Design review of an antibody Fv against a Dysgonomonas DUF3601 protein

The target is a DUF3601 domain-containing protein from Dysgonomonas, and the sequence used may be one domain of it.

Target sequence: MKYNSVTYNFDKKNGRYRFYYESEYFENGHHIQSGNLFDVYMVNSHYVVMKYISQPVYCCDTFDQLLEYIEKLTKCKAEQK

Starting Fv: VH: QVQLVQSGAEVKKPGSSVKVSCKASGGSISRYVISWVRQAPGQGLEWMGWIIPLPGFTNYAQKFQGRVIITADESSNTAYMELNSLKSEDTAVYYCAKSNYDLGSPGDPDNTIYFDIWGQGTMVTVSS VL: DIVLTQTPLSLPVSLGDQASISCRSSQSLVDFDGNTLLHWYLQKPGQSPKLLIYKVSNRASGVPDRFSGSGSGTDFTLKISRVEAEDLGVYFCSQTFKFPSITFGAGTKLELK

Computed backbone of the complex, before any changes:
Amino acid sequence: MKYNSVTYNFDKKNGRYRFYYESEYFENGHHIQSGNLFDVYMVNSHYVVMKYISQPVYCCDTFDQLLEYIEKLTKCKAEQK
Amino acid sequence: QVQLVQSGAEVKKPGSSVKVSCKASGGSISRYVISWVRQAPGQGLEWMGWIIPLPGFTNYAQKFQGRVIITADESSNTAYMELNSLKSEDTAVYYCAKSNYDLGSPGDPDNTIYFDIWGQGTMVTVSS
Amino acid sequence: DIVLTQTPLSLPVSLGDQASISCRSSQSLVDFDGNTLLHWYLQKPGQSPKLLIYKVSNRASGVPDRFSGSGSGTDFTLKISRVEAEDLGVYFCSQTFKFPSITFGAGTKLELK
């Protein structure tokens, strides 16, 4: 699986960042997949990265660390929409 | 190797509160998920809530919302569970449990959480 | 909440028997990444639960290879190929798919006939 893009917005109603991916893979043809990558909660000046619907996967101190984490995992620079 | 040691058994009267401690040794728990689970005599396991000690991020089971307070003290490497307005049906063994990996270490987004280390349990008896 | 239904609730065995324990989930436990978030614990008499199997089929450290897990989606099985005395106790399945609302099966008591 290869990530094509990562985008994010701030969900003001729930006070969290939502990160979205688009990816492609080749299994019985060419496939494009997209969805929620992470939800990120801001707690006491820290960021808690939650995998969609279930699990915390990372905690960091700065937004720059968050973006670096996502870039290292996906090889995409996340862009705000 | 992380080990979790809980505070000793307690006998409480209805309407009072109990605060159980869960002290870790052999490694910091500050960036792990620490869960609290109870087991009434002869019954199954019931999840109460969890905390990520740093930054103090908590979630509670709906059944316990408003009665349970989960906290942590990073400096003492200890998590706490306080249960208020105790009733006889709160008589149970209370466990803390630690998740499998360190949230402060960048990981594969495919990593999943499960609880690999459990404390020895704390019996709380609520009787008049 | 996700309901996990274990069968049987009591499983009488003789030492050396094969044992099979079922856990069924009210909904799929497969996340978007293809991980299946179903785990097994053993609670021996007077002890805390101990992780036995994580993510359906992965044995925790120190767990003998006579324990195996299988299943997909909603239906899961724990098997013990040759029951030993140290295997007696209550087996729980657990899910962490719908985090933070972690749930457990009611348990299966493995006991001598």

The site centred on the target's strands and loops from Tyr41 to Cys59. In the starting design, CDR-H2 lay against its Tyr41 to Val48 region, CDR-H3 followed Gln55 to Cys59, and the VL loops met Lys51 to Pro56. Residues are numbered sequentially along each chain, and those without a VH or VL label belong to the target.

All structures and binding outcomes here were predicted by a computer model, and none was measured. Each trial was built on and compared with the reference, the best design up to that point.

Trial 1. VL Phe99→Tyr improved predicted binding. In CDR-L3, the phenylalanine had rested against Ser54 and Pro56, whereas the tyrosine reached Met50, Ile53 and Ser54. VL Phe32 and VL Phe97 gained backbone hydrogen bonds to Tyr52 and Ser54 respectively, although the latter left Ile53. No hydrogen bond appeared for the new hydroxyl, so the benefit probably came from a reseating of the VL loops. This design became the reference.

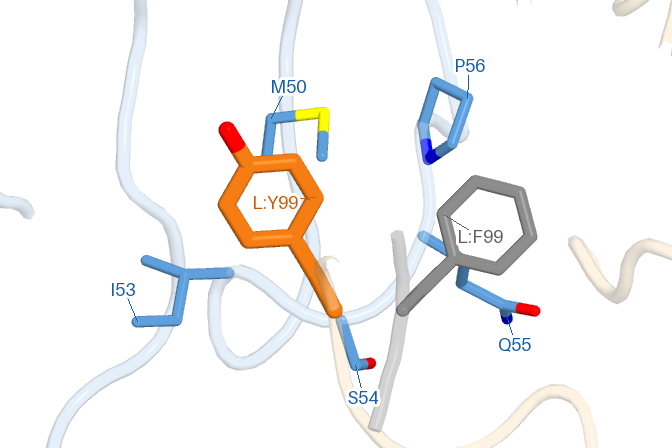
VL Phe99→Tyr beside target Met50 and Ile53 to Pro56, with the old side chain gray, the new one orange and target residues blue. Here and below, any dashes link polar atoms that lie close in one sampled model; some don't hold up in repeat predictions, and the text doesn't count them.

Trial 2. With VH Ile52→Trp/Leu54→Phe/Pro106→Ser, computed binding went down sharply. In CDR-H2, VH Ile52 had sat against Pro56 and Cys59 and VH Leu54 had grazed His46, while VH Pro106 in CDR-H3 had touched Tyr58. The model could not place the variant reliably. Crowding by the larger aromatic rings is plausible, but no mutation could be blamed individually.

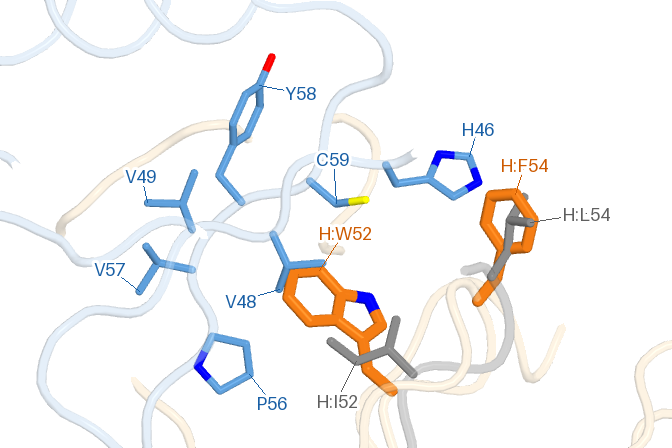
VH Ile52→Trp/Leu54→Phe with target His46, Val48 and Pro56 to Cys59.

Trial 3. VL Leu37→Tyr left predicted binding essentially unchanged. This CDR-L1 leucine had only brushed Gln55. The tyrosine hydrogen-bonded to Lys51, and VH Thr112 gained a bond to Gln55, but VL Phe32 lost its backbone bond to Tyr52 and VL Tyr99 left Ser54. Gains and losses may have cancelled, and the reference stayed.

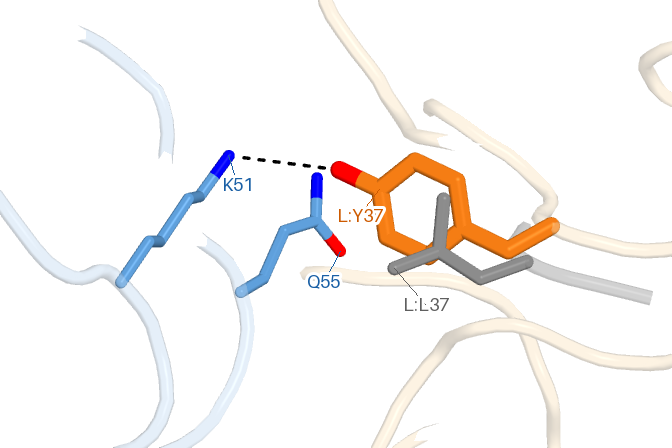
VL Leu37→Tyr with target Lys51 and Gln55.

Trial 4. VH Phe57→Met/Leu103→Tyr with VL Phe32→Trp was expected to reduce affinity. In CDR-H2, VH Met57 kept Tyr41, Val48 and Met50 but lost Val43. In CDR-H3, VH Leu103 had lain along Pro56 to Cys59, pairing its backbone with Cys59. The tyrosine shifted to Cys59 and Asp61, hydrogen-bonding to the latter, and VH Asp102 took over the pairing. VL Trp32 added Tyr3 to the existing contacts. The shifted strand pairing and thinner hydrophobic cover may have outweighed that addition.

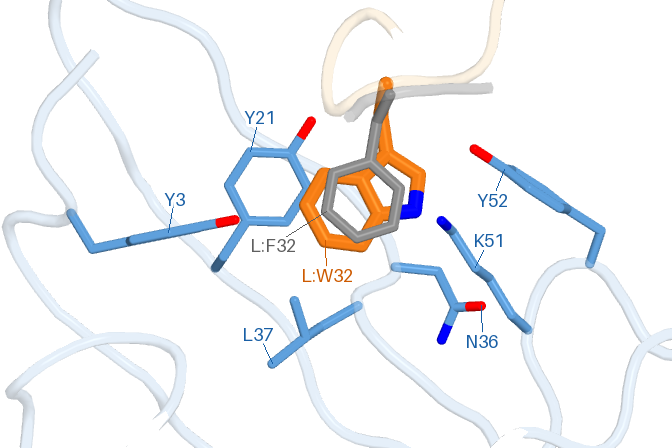
VL Phe32→Trp with target Tyr3, Tyr21, Leu37, Lys51 and Tyr52.

Trial 5. VH Ile52→Arg made the Fv far less likely to bind, by the model. The isoleucine had nestled against Pro56 and Cys59, and without it no dependable binding arrangement emerged. A long, charged side chain seems ill suited to this nonpolar spot. Together with trial 2, this suggested that the position needs a compact hydrophobic residue.

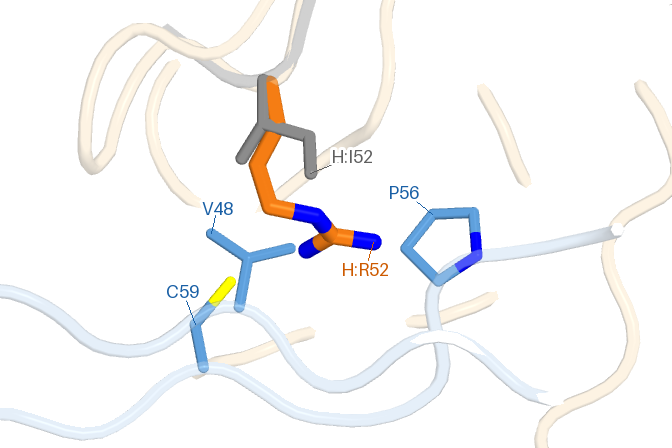
VH Ile52→Arg, laid onto the earlier design's pose, with target Val48, Pro56 and Cys59.

Trial 6. The modelled interface improved with VH Ser105→Thr/Pro109→Glu/Asp110→Leu, all in CDR-H3. VH Asp110 had made no lasting contact, but the leucine settled among Phe38, Lys51, Val57 and Leu73. VH Glu109 only skimmed Leu73, VH Thr105 gave up a marginal contact with Tyr58, and VL Phe32 lost its backbone bond to Tyr52. Filling a largely hydrophobic patch is the likeliest explanation, though the leucine was not tested alone. All three mutations entered the reference.

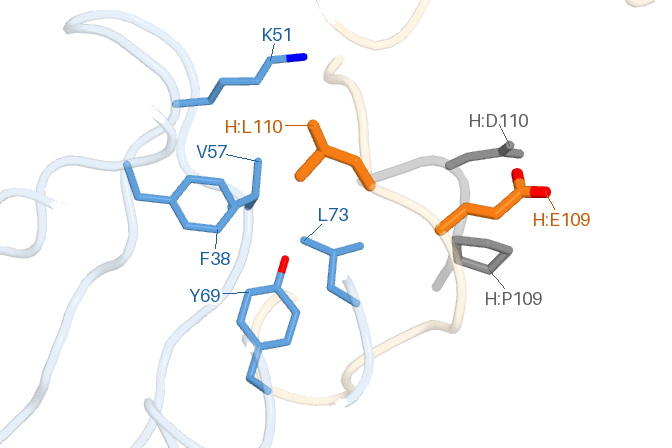
VH Asp110→Leu/Pro109→Glu, with the old binder laid onto the new pose, near target Phe38, Lys51, Val57, Tyr69 and Leu73.

Trial 7. After VH Tyr101→Thr/Leu103→Phe with VL Leu37→Arg, computed binding held about level. In CDR-H3, VH Thr101 lost the tyrosine's contact with Val57 and its hydrogen bond to the Pro56 backbone. VH Phe103 covered less of the strand but kept the Cys59 pairing. VL Arg37 brought a positive charge close to Lys51. New backbone hydrogen bonds involving VL Ser101 and Ser54 and Gln55 may have compensated. The reference was retained.

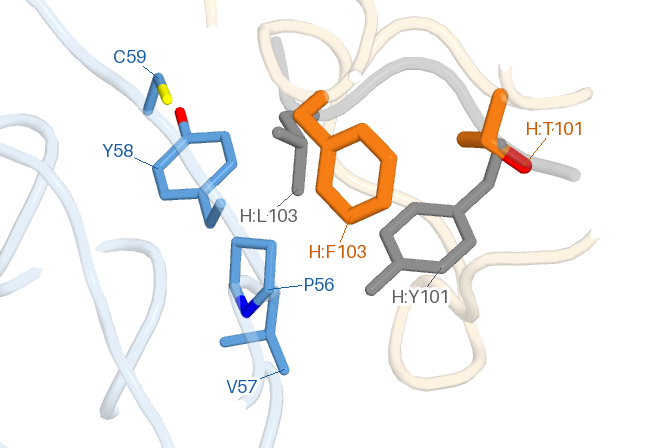
VH Leu103→Phe/Tyr101→Thr with target Pro56 to Cys59.

Trial 8. Predicted binding was reduced by VH Pro55→Glu/Tyr101→Phe/Leu103→Val. The CDR-H2 proline had fitted against Val43, His46 and Val48. Glutamate kept the backbone bond to Asn44 and hydrogen-bonded to His46, but left both valines. VH Phe101 lacked the hydroxyl needed to bond to Pro56, and the shorter VH Val103 no longer reached Pro56 or Val57. Since the Pro56 bond had also vanished in trial 7 without net cost, lost hydrophobic contact is the more likely cause.

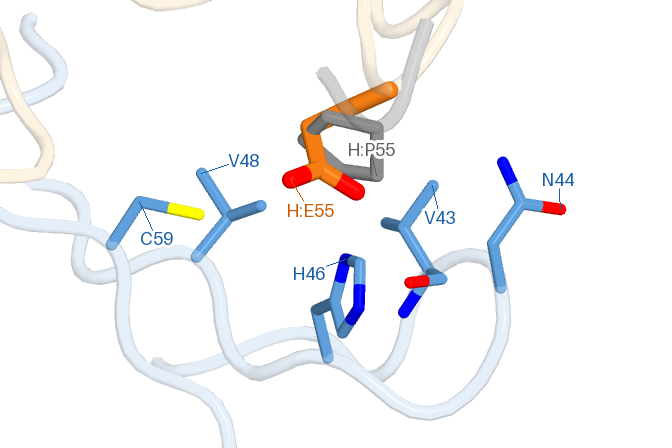
VH Pro55→Glu with target Val43, Asn44, His46, Val48 and Cys59.

Trial 9. VH Leu54→Val/Leu110→Ile with VL Lys98→Gln made no appreciable difference to predicted binding. VH Val54 still met His46, and VH Ile110 kept the leucine's contacts with Phe38, Lys51, Val57 and Leu73. In CDR-L3, VL Gln98 traded contact with Tyr52 for a light touch on Ile53 and Ser54. The Phe38 patch appeared to accept either aliphatic shape, and the reference stood.

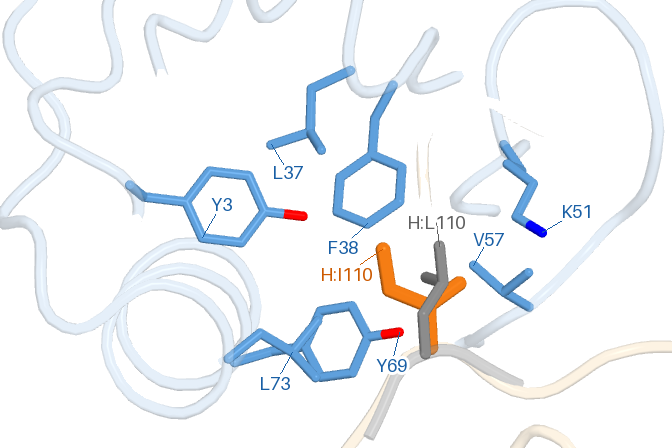
VH Leu110→Ile with target Phe38, Lys51, Val57 and Leu73.

Trial 10. The modelled interface deteriorated with VH Leu54→His and VL Phe32→Ile/Lys98→Ser. VH His54 stayed against His46, and VL Ser98 left Tyr52, much as glutamine had without evident cost. The clearest change was in CDR-L1, where VL Phe32 had spanned Tyr21, Leu37, Lys51 and Tyr52 and isoleucine reached only Tyr21. That broad surface probably prefers an aromatic ring, although the mutations were not separated.

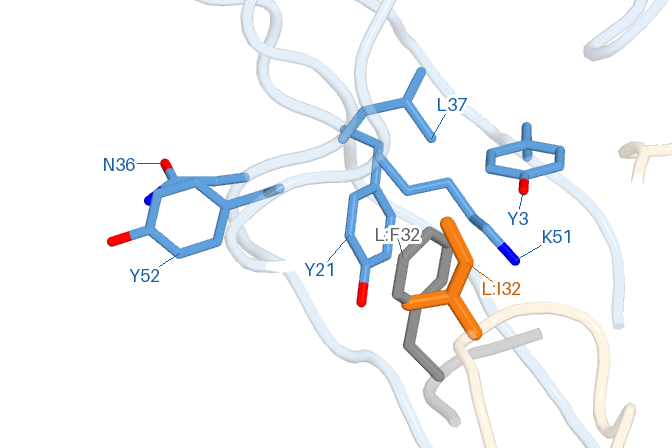
VL Phe32→Ile with target Tyr21, Leu37, Lys51 and Tyr52.

Trial 11. On its own, VH Leu54→Val left computed binding about where it was. The leucine's contact with His46 gave way to glancing contacts with His46 and Cys59, while VH Ile52 and VH Leu103 drew away from the Cys59 side chain. As in trial 9, a smaller aliphatic residue seemed to be tolerated here, but it was not carried forward.

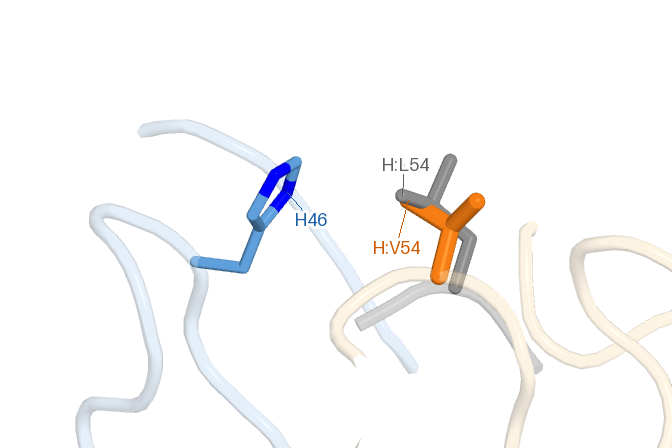
VH Leu54→Val with target His46.

Trial 12. VL Pro100→Asp lowered computed binding. Neither residue at this CDR-L3 position made sustained contact with the target. VL Tyr99 gained Gln55, and VH Ile52 and VH Leu103 lost their packing against Cys59, but those same losses had cost nothing evident in trial 11. The contacts therefore do not explain the result. The proline may help hold the loop in shape.

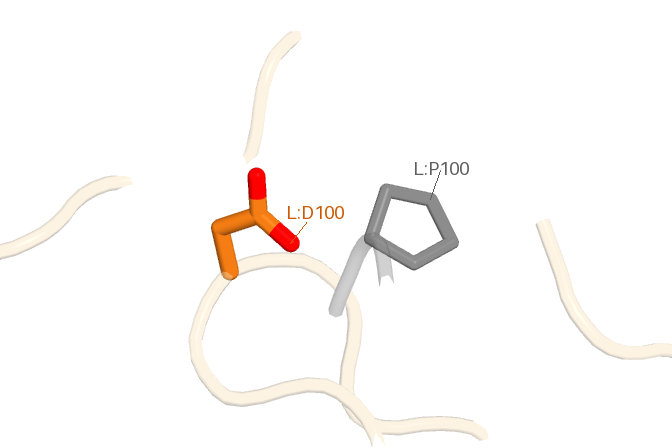
VL Pro100→Asp, with the old binder laid onto the new pose and no target residue close enough to draw.

Trial 13. VH Phe57→Leu/Leu103→Ile with VL Tyr99→Leu was expected to reduce affinity greatly. VH Phe57 had covered Tyr41, Val43, Val48 and Met50, of which leucine retained only Val48. VH Ile103 kept the Cys59 pairing but lost Pro56. VL Leu99 gave up Ile53, making a backbone bond to Ser54 instead. Hydrophobic contact shrank at all these positions, most visibly at VH 57, and the losses probably added up.

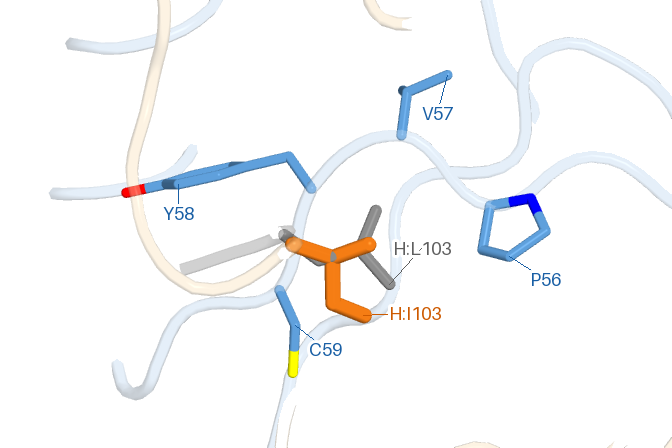
VH Leu103→Ile with target Pro56 to Cys59.

Trial 14. VH Asp108→Thr/Asp116→Gly with VL Thr96→Val was expected to enhance affinity. In CDR-H3, VH Thr108 gave up the aspartate's salt bridge with Lys72 and only grazed Leu73, while VH 116 had no persistent target contact before or after. In CDR-L3, VL Val96 made a backbone bond to Gln55, regaining one present in the starting design. These contacts explain the gain poorly, and altered loop shape or charge may have contributed. The set became the reference.

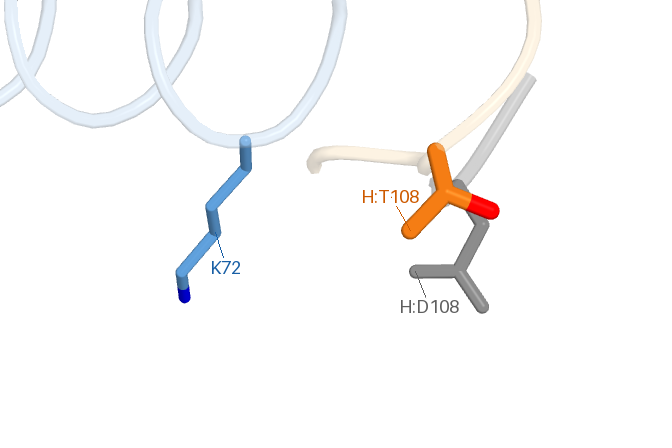
VH Asp108→Thr with target Lys72.

Trial 15. With VH Pro55→Ile, the Fv was less likely to bind, by the model. Isoleucine kept His46, Val48 and the backbone bond to Asn44 but lost Val43, as glutamate had in trial 8. VH Phe57 also left Tyr41 and VH Ile113 lost its backbone bond to Gln55, although VL Asp31 gained a bond to Tyr52. Hydrophobicity alone seemed insufficient, and the proline ring probably sets the CDR-H2 turn.

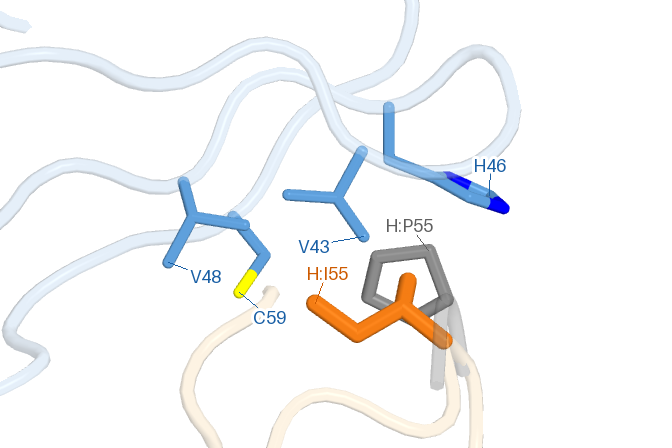
VH Pro55→Ile with target Val43, His46, Val48 and Cys59.

The best design came from trial 14 and carried VH Ser105→Thr/Asp108→Thr/Pro109→Glu/Asp110→Leu/Asp116→Gly with VL Thr96→Val/Phe99→Tyr. Its predicted binding was far better than that of the starting Fv, and its interface was modelled with confidence.

Final Fv: VH: QVQLVQSGAEVKKPGSSVKVSCKASGGSISRYVISWVRQAPGQGLEWMGWIIPLPGFTNYAQKFQGRVIITADESSNTAYMELNSLKSEDTAVYYCAKSNYDLGTPGTELNTIYFGIWGQGTMVTVSS VL: DIVLTQTPLSLPVSLGDQASISCRSSQSLVDFDGNTLLHWYLQKPGQSPKLLIYKVSNRASGVPDRFSGSGSGTDFTLKISRVEAEDLGVYFCSQVFKYPSITFGAGTKLELK

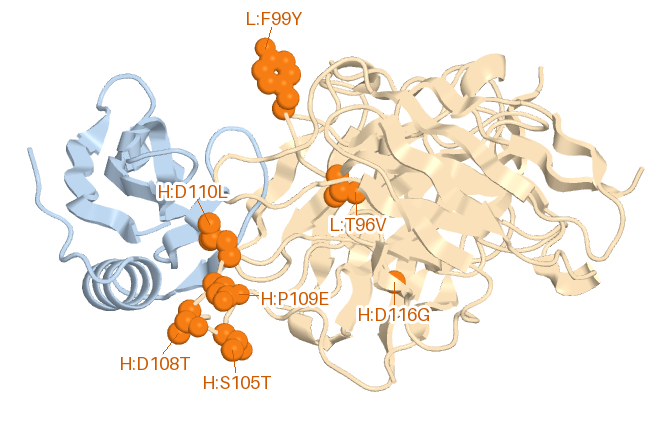
The final complex, with the target pale blue, the Fv pale orange and side chains that differ from the start shown as orange spheres.

Against this target, the predictions favor close hydrophobic cover supported by backbone hydrogen bonds. In CDR-H2 they favor isoleucine at VH 52 against Pro56 and Cys59, proline at VH 55 against Val43, and phenylalanine at VH 57 across Tyr41 to Met50. In CDR-H3 they favor leucine at VH 103, with its backbone paired to Cys59, and leucine or isoleucine at VH 110 against Phe38, Val57 and Leu73. On the VL side they favor an aromatic ring at VL 32 and tyrosine at VL 99. The salt bridges from VL Asp31 and VL Asp33 to Lys51 were present in both the starting and final designs, but were never tested.

The predictions argue against arginine at VH 52 and against replacing the prolines at VH 55 and VL 100. Less firmly, because those mutations came in groups, they disfavor tryptophan at VH 52 and giving up the rings at VH 57 and VL 32. New side-chain hydrogen bonds did not improve predicted binding when they came at the expense of existing packing.